Designing a minibinder against MraZ

A phenylalanine on a helix of the target offers its ring at the heart of a hydrophobic patch, with lysines and acidic residues around it. The target is the transcriptional regulator MraZ from a Clostridiaceae bacterium, and the binder is a three-helix protein of 63 residues. Every structure and outcome here comes from computation, with nothing measured in the laboratory.

Target sequence: MFYGEFQHTVDPKGRIIIPAAFRDELKSKFMVTKGLEGCLFIFSMPKWDSLVEKIETLPLSNNKAREFSRFFFSSAAQCELDKHSRILVPQDLRSHAGLEKDISIVGVGNRVEVWNKDRWKEYMDGESLSPESLSDTFALLGI

Starting binder: SPEDEEDAEEFLELLAVVIKDLPPDQAEAAYEAFAREIRRSGPKNWFRIFMKYLDIADILRAQ

That ring is target Phe68. At the start, binder helix 3 gathers around it, helix 1 lies along target Leu58 to Ala65, and helix 2 makes polar contacts with target Ser133 and Asp136. Each candidate is made from the current lead, the best design so far, and compared with it. Mutations are always in the binder.

Problem. What happens when Leu15 goes to Met in helix 1 and Asp55 to Glu in helix 3?

Solution. Predicted affinity rises, and this candidate becomes the current lead. The longer Glu55 keeps the salt bridge to target Arg111 but drops a hydrogen bond to target Asn110. Position 15 has no lasting contact either way, while binder Phe50 gains packing against target Leu58. Neither mutation can be credited alone.

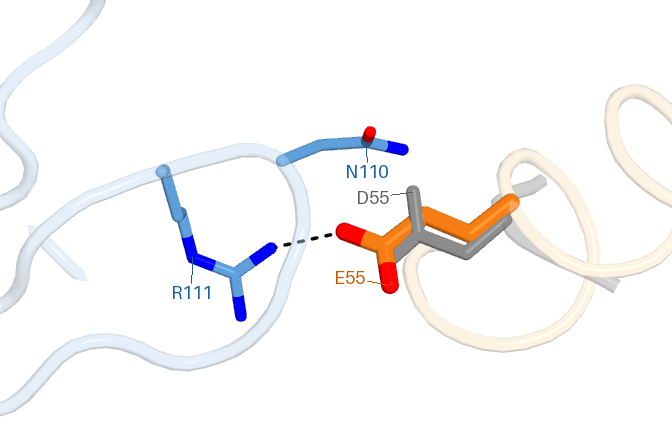
Asp55 to Glu beside target Asn110 and Arg111, with the old side chain gray, the new one orange and target residues blue. The close-ups each come from a single predicted structure, whose polar contacts are dashed; the description keeps to bonds found in a majority of the models.

Problem. How does the binder fare with Asp7 to Gln in helix 1 and Ile56 to His in helix 3?

Solution. It scores below the current lead. Gln7 trades a salt bridge with target Lys64 for a hydrogen bond. His56 keeps the contact with target Leu140 and adds Thr137, but binder Leu54 leaves target Phe68. Setting a polar ring against leucine may be part of the cost.

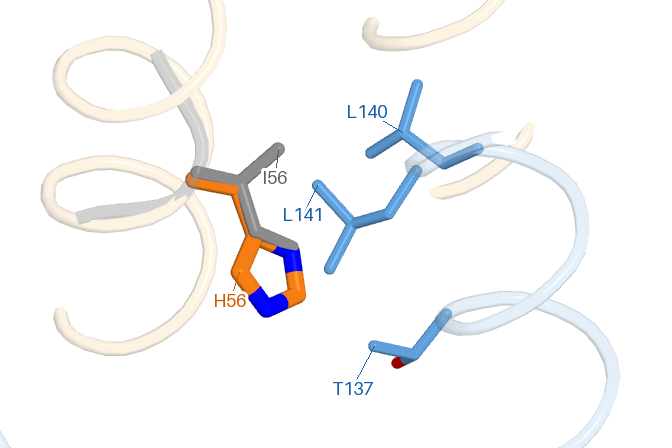
Ile56 to His near target Thr137, Leu140 and Leu141.

Problem. What follows from Arg36 to Asn in helix 2 with Phe47 to Arg in helix 3?

Solution. Computed binding goes down. Asn36 loses the salt bridge to target Asp136. Arg47 forms one with target Glu67 and still touches Leu36, but gives up the ring's packing on target Lys64 and Phe68. The new charge pair apparently cannot repay these losses.

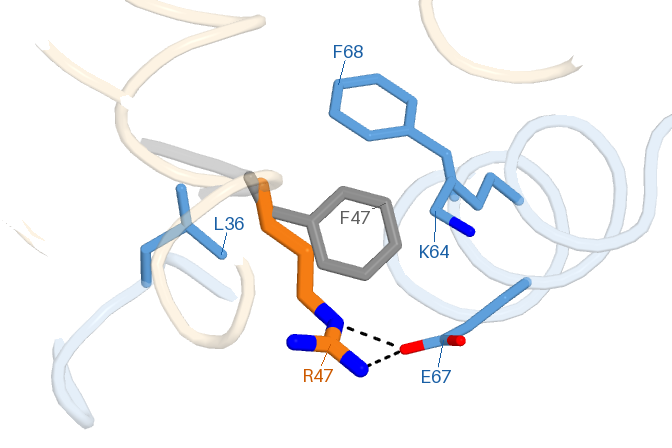
Phe47 to Arg among target Leu36, Lys64, Glu67 and Phe68.

Problem. Suppose helix 1 takes both Asp7 to Leu and Leu14 to His. What do we expect?

Solution. Predicted affinity falls sharply. The candidate cannot be placed reliably on the target, so its contacts are unknown. In the current lead, Asp7 pairs with target Lys64, and Leu14 nestles among target Leu58, Pro59, Asn62, Lys64 and Ala65. Removing the charge and making that leucine polar plausibly undermines both attachments.

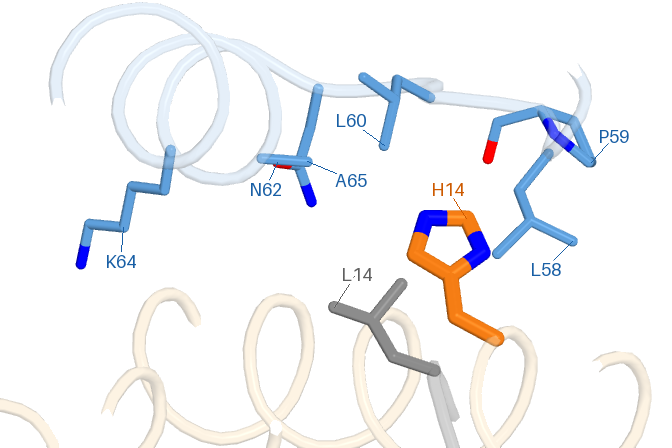
Leu14 to His with target Leu58, Pro59, Asn62, Lys64 and Ala65.

Problem. What about Leu14 to Thr and Val17 to Thr, a turn apart in helix 1?

Solution. This candidate scores far below the current lead. The binder shifts, and Thr14 reaches only target Thr57 and Leu58. Thr17 loses valine's faint contact with target Thr57 and Pro59, and binder Glu10 and Glu13 lose their hydrogen bonds to target Asn62. Threonine, short, polar and less suited to helices, may hold this stretch poorly.

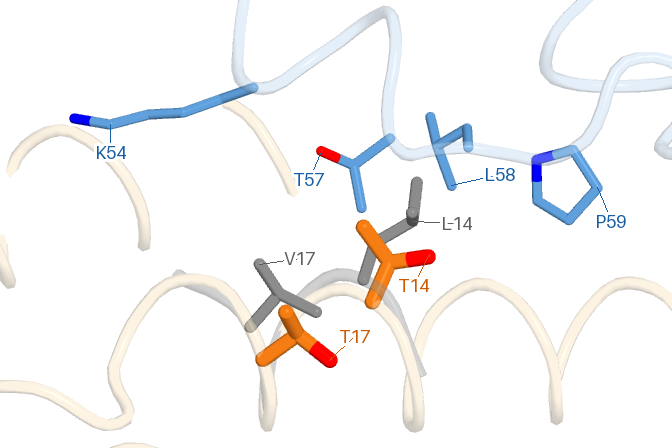
Leu14 to Thr and Val17 to Thr near target Lys54, Thr57, Leu58 and Pro59, with the old binder laid onto the new pose.

Problem. Where do Ala8 to Ile and Phe11 to Leu, both in helix 1, take the design?

Solution. Computed binding is about the same, and the current lead stays. Position 8 makes no stable contact before or after, and Leu11 rests against target Lys64 as phenylalanine does, suggesting that the ring is dispensable. Elsewhere, new packing by binder Trp46 may offset losses such as binder Arg40's salt bridge to target Asp136.

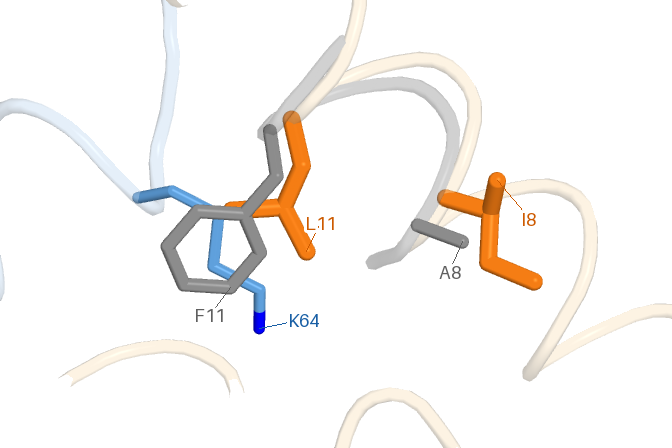
Phe11 to Leu and Ala8 to Ile with target Lys64.

Problem. What is the effect of Glu10 to Ala in helix 1 plus Met51 to Arg in helix 3?

Solution. The pair is expected to hurt badly. Ala10 keeps the backbone hydrogen bond to target Asn62, though its packing moves to target Lys64. Arg51 still meets target Leu36 and Phe68, but loses Phe72 and sits close to target Arg111. A positive charge in a hydrophobic pocket, beside another positive charge, is a likely cause, though it is not tested alone.

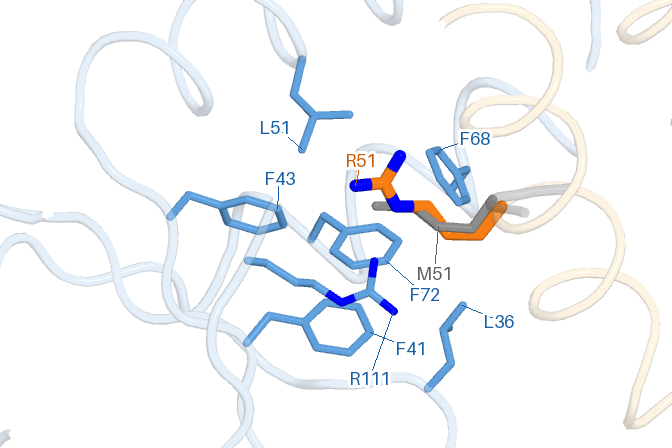
Met51 to Arg among target Leu36, Phe41, Phe68, Phe72 and Arg111.

Problem. How does Asp7 to Gln do when paired with Phe47 to Tyr in helix 3?

Solution. The candidate scores roughly level with the current lead and is not kept. Gln7 again swaps the salt bridge to target Lys64 for a hydrogen bond. Tyr47 preserves the packing against target Leu36, Lys64 and Phe68 and forms hydrogen bonds to Lys64 and Glu67. Unlike arginine, it stays on target Phe68, which suggests that an aromatic ring suits this position, though the two mutations could be offsetting each other.

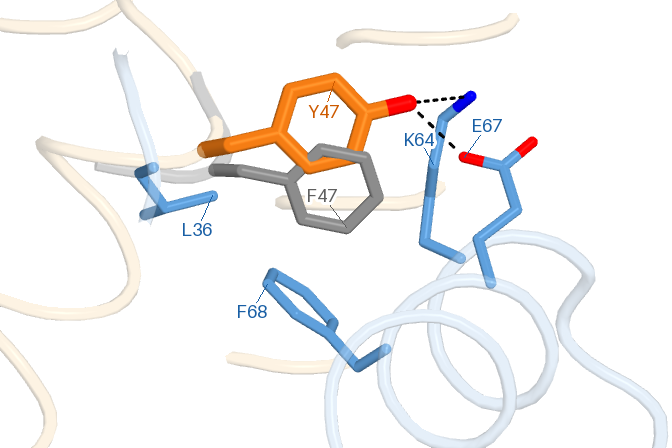
Phe47 to Tyr beside target Leu36, Lys64, Glu67 and Phe68.

Problem. What comes of Glu10 to Asp in helix 1 with Met51 to Phe in helix 3?

Solution. Computed binding goes up, and this candidate is now the current lead. Asp10 keeps its contacts with target Asn62 and adds packing on Lys64. Phe51 retains target Leu36, Phe68 and Phe72 and also reaches Phe41 and Arg111. An uncharged ring probably fills this aromatic pocket more fully than methionine, without arginine's repulsion, although Asp10 may share the credit.

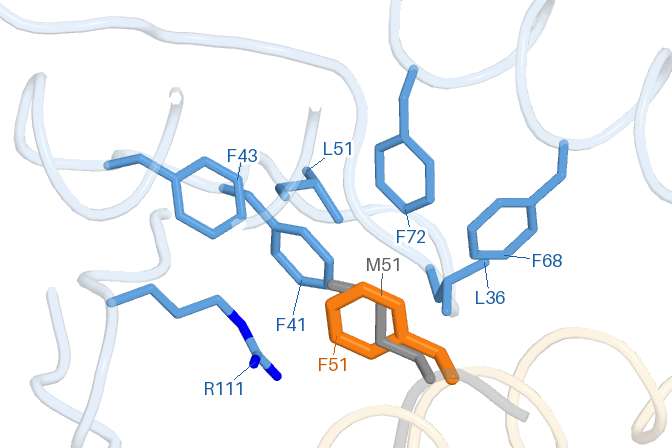
Met51 to Phe among target Leu36, Phe41, Phe68, Phe72 and Arg111.

Problem. What if Phe11 to Leu in helix 1 comes with Leu54 to Met in helix 3?

Solution. Predicted affinity hardly moves, so the current lead stands. Leu11 once more takes over the ring's contact with target Lys64. Met54 loses leucine's packing against target Phe68 and finds no replacement, so that contact seems to contribute little by itself.

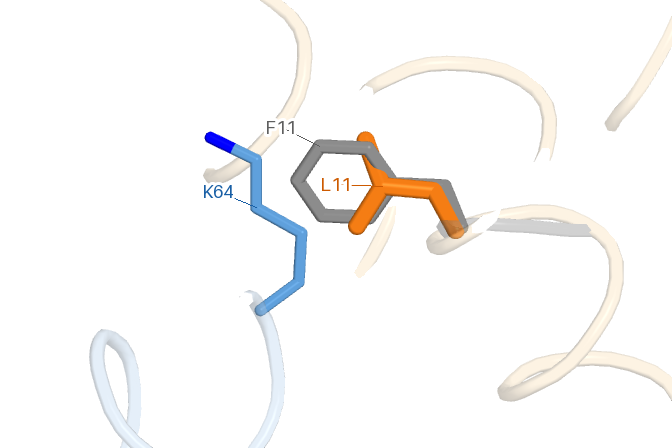
Phe11 to Leu next to target Lys64.

Problem. How does the design respond to Glu9 to Arg in helix 1 and Trp46 to Phe in helix 3?

Solution. These mutations are expected to hurt. Neither position holds a lasting contact with the target before or after, although binder Lys52 and Ile56 both lose their packing against target Thr137. The contacts offer no direct explanation.

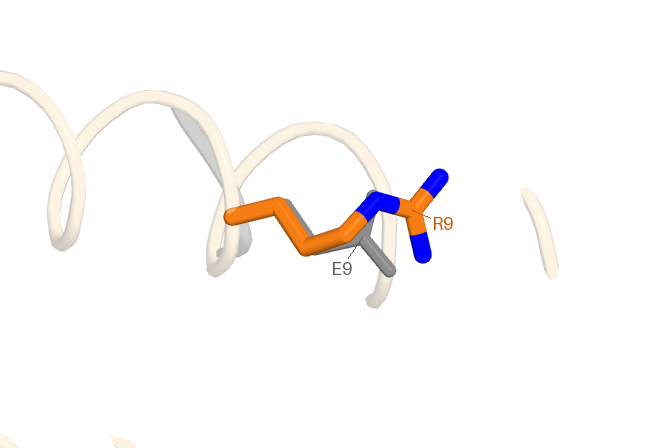
Glu9 to Arg, with no target residue near enough to be drawn.

Problem. And what of Trp46 to Phe with Ile49 to Val, both in helix 3?

Solution. Predicted affinity falls. Again neither position steadily touches the target, and again binder Lys52 loses packing against target Thr137. Both candidates carrying Phe46 score lower, so tryptophan may help support the binder's own fold, but the interface contacts cannot establish that.

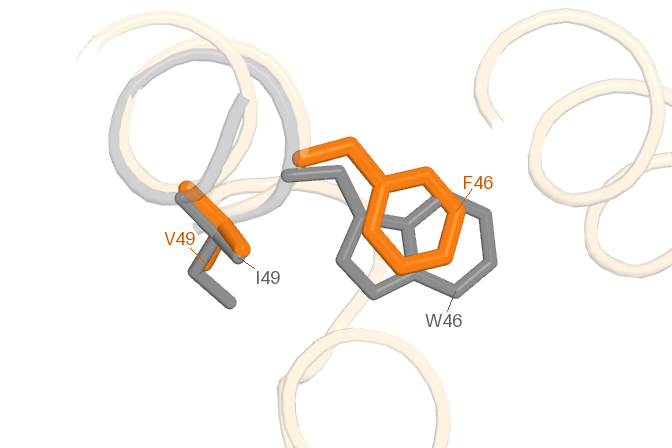
Trp46 to Phe and Ile49 to Val, with no target residue close enough to appear.

Problem. What do Asp7 to Tyr in helix 1 and Leu60 to Arg near the end of helix 3 bring?

Solution. Computed binding goes down steeply. Tyr7 lies against target Lys64 but cannot form the salt bridge. Arg60 still touches target Leu141 and adds a hydrogen bond to the backbone of target Leu140, while binder Arg40 switches from target Asp136 to Glu132. Since one Gln7 candidate holds level without the salt bridge, its loss is probably not the whole story. Tyrosine's bulk or a charge beside two leucines may add to the cost.

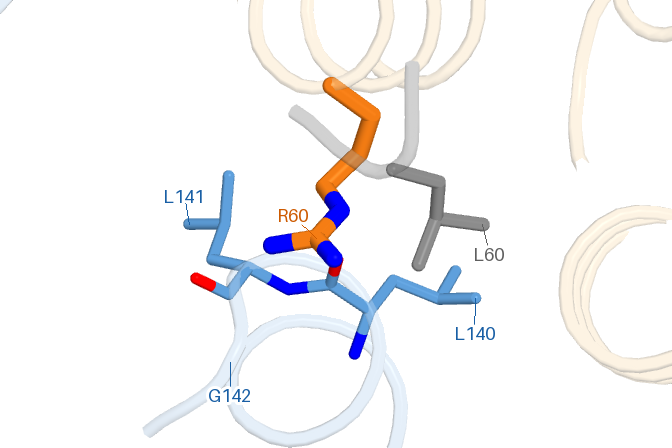
Leu60 to Arg near target Leu140, Leu141 and Gly142.

Problem. Suppose Leu14 goes to Phe in helix 1 and Leu54 to Ala in helix 3. What then?

Solution. The result scores far below the current lead. Phe14 reaches target Phe68 and keeps Leu58, Lys64 and Ala65, but lets go of Pro59 and Asn62. Binder Glu13 also loses its hydrogen bond to target Asn62, and Ala54 no longer meets target Phe68. Met54 loses that same contact with little effect, so suspicion falls on a ring too bulky for position 14, though the much smaller alanine could matter as well.

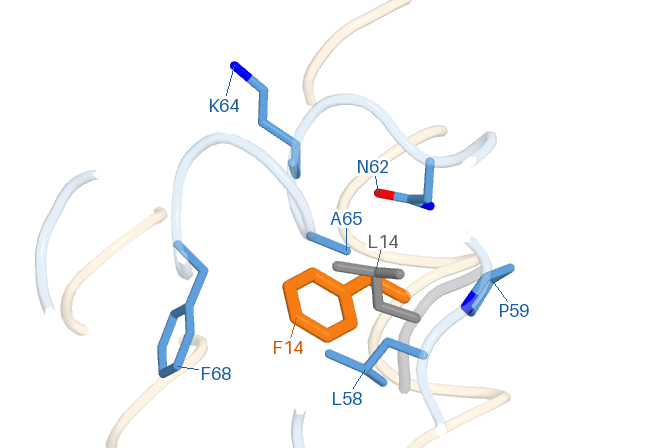
Leu14 to Phe among target Leu58, Pro59, Asn62, Lys64, Ala65 and Phe68.

Problem. What is the outcome of Glu3 to Lys in helix 1 with Phe50 to Leu in helix 3?

Solution. The pair is expected to make little difference and is not carried forward. Position 3 has no stable contact with either charge. Leu50 keeps the packing against target Phe68 while losing Leu58, so a smaller hydrophobic side chain appears adequate here.

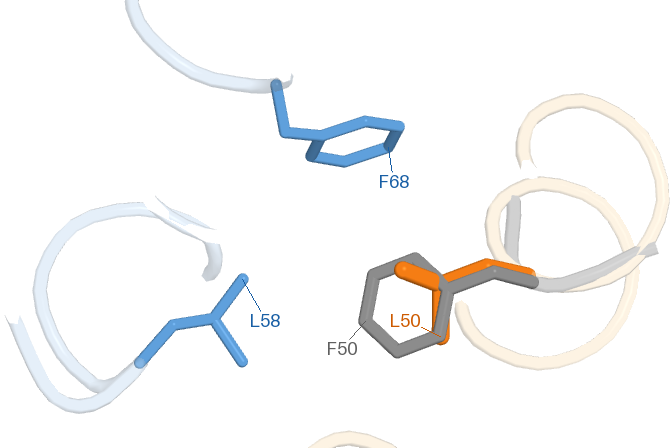
Phe50 to Leu beside target Leu58 and Phe68.

Problem. How do Glu37 to Arg in helix 2 and Asp58 to Pro in helix 3 affect the binder?

Solution. Computed binding goes down. Arg37 keeps the hydrogen bond to target Ser133 and lies against Ser133 and Asp136, while binder Arg40 loses its salt bridge to that aspartate. Pro58 still touches target Lys54 but has no charge to pair with it. Proline also lacks the backbone hydrogen that a helix uses, so distortion may compound the lost salt bridges.

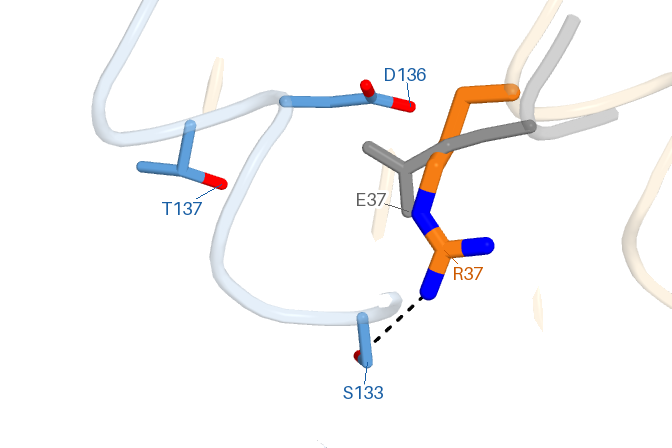
Glu37 to Arg near target Ser133, Asp136 and Thr137.

The best design overall carries Glu10 to Asp, Leu15 to Met, Met51 to Phe and Asp55 to Glu. It scores above the starting binder, and its interface is predicted with confidence.

Final binder: SPEDEEDAEDFLELMAVVIKDLPPDQAEAAYEAFAREIRRSGPKNWFRIFFKYLEIADILRAQ

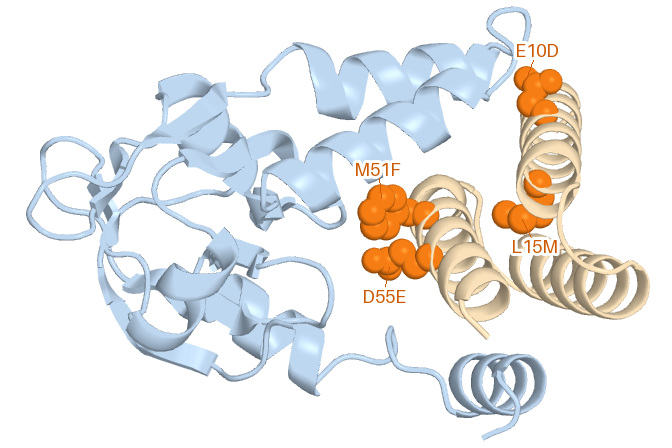
The whole final complex, with the target pale blue, the binder pale orange and the side chains that differ from the start as orange spheres.

What does this target want from a binder? The predictions favor a hydrophobic face on helix 3 around target Phe68, with phenylalanine at binder position 51 reaching target Leu36, Phe41 and Phe72, and an aromatic ring at 47. On helix 1 they favor leucine at 14, fitted against target Leu58 to Ala65. There is some latitude nearby, since leucine appears to serve at binder positions 11 and 50, and methionine at 54.

Around that core, the favored design sets binder Asp7, Glu55 and Asp58 against target Lys64, Arg111 and Lys54 respectively, binder Asp10 and Glu13 against target Asn62, and binder Arg36 and Arg40 against target Asp136. It keeps hydrophobic side chains at 56 and 60 beside target Leu140 and Leu141. Because the mutations come in pairs, each warning is an inference, but the predictions lean against arginine at 47, 51 or 60, a polar or aromatic residue at 14, proline within helix 3, and replacing binder Trp46 with phenylalanine.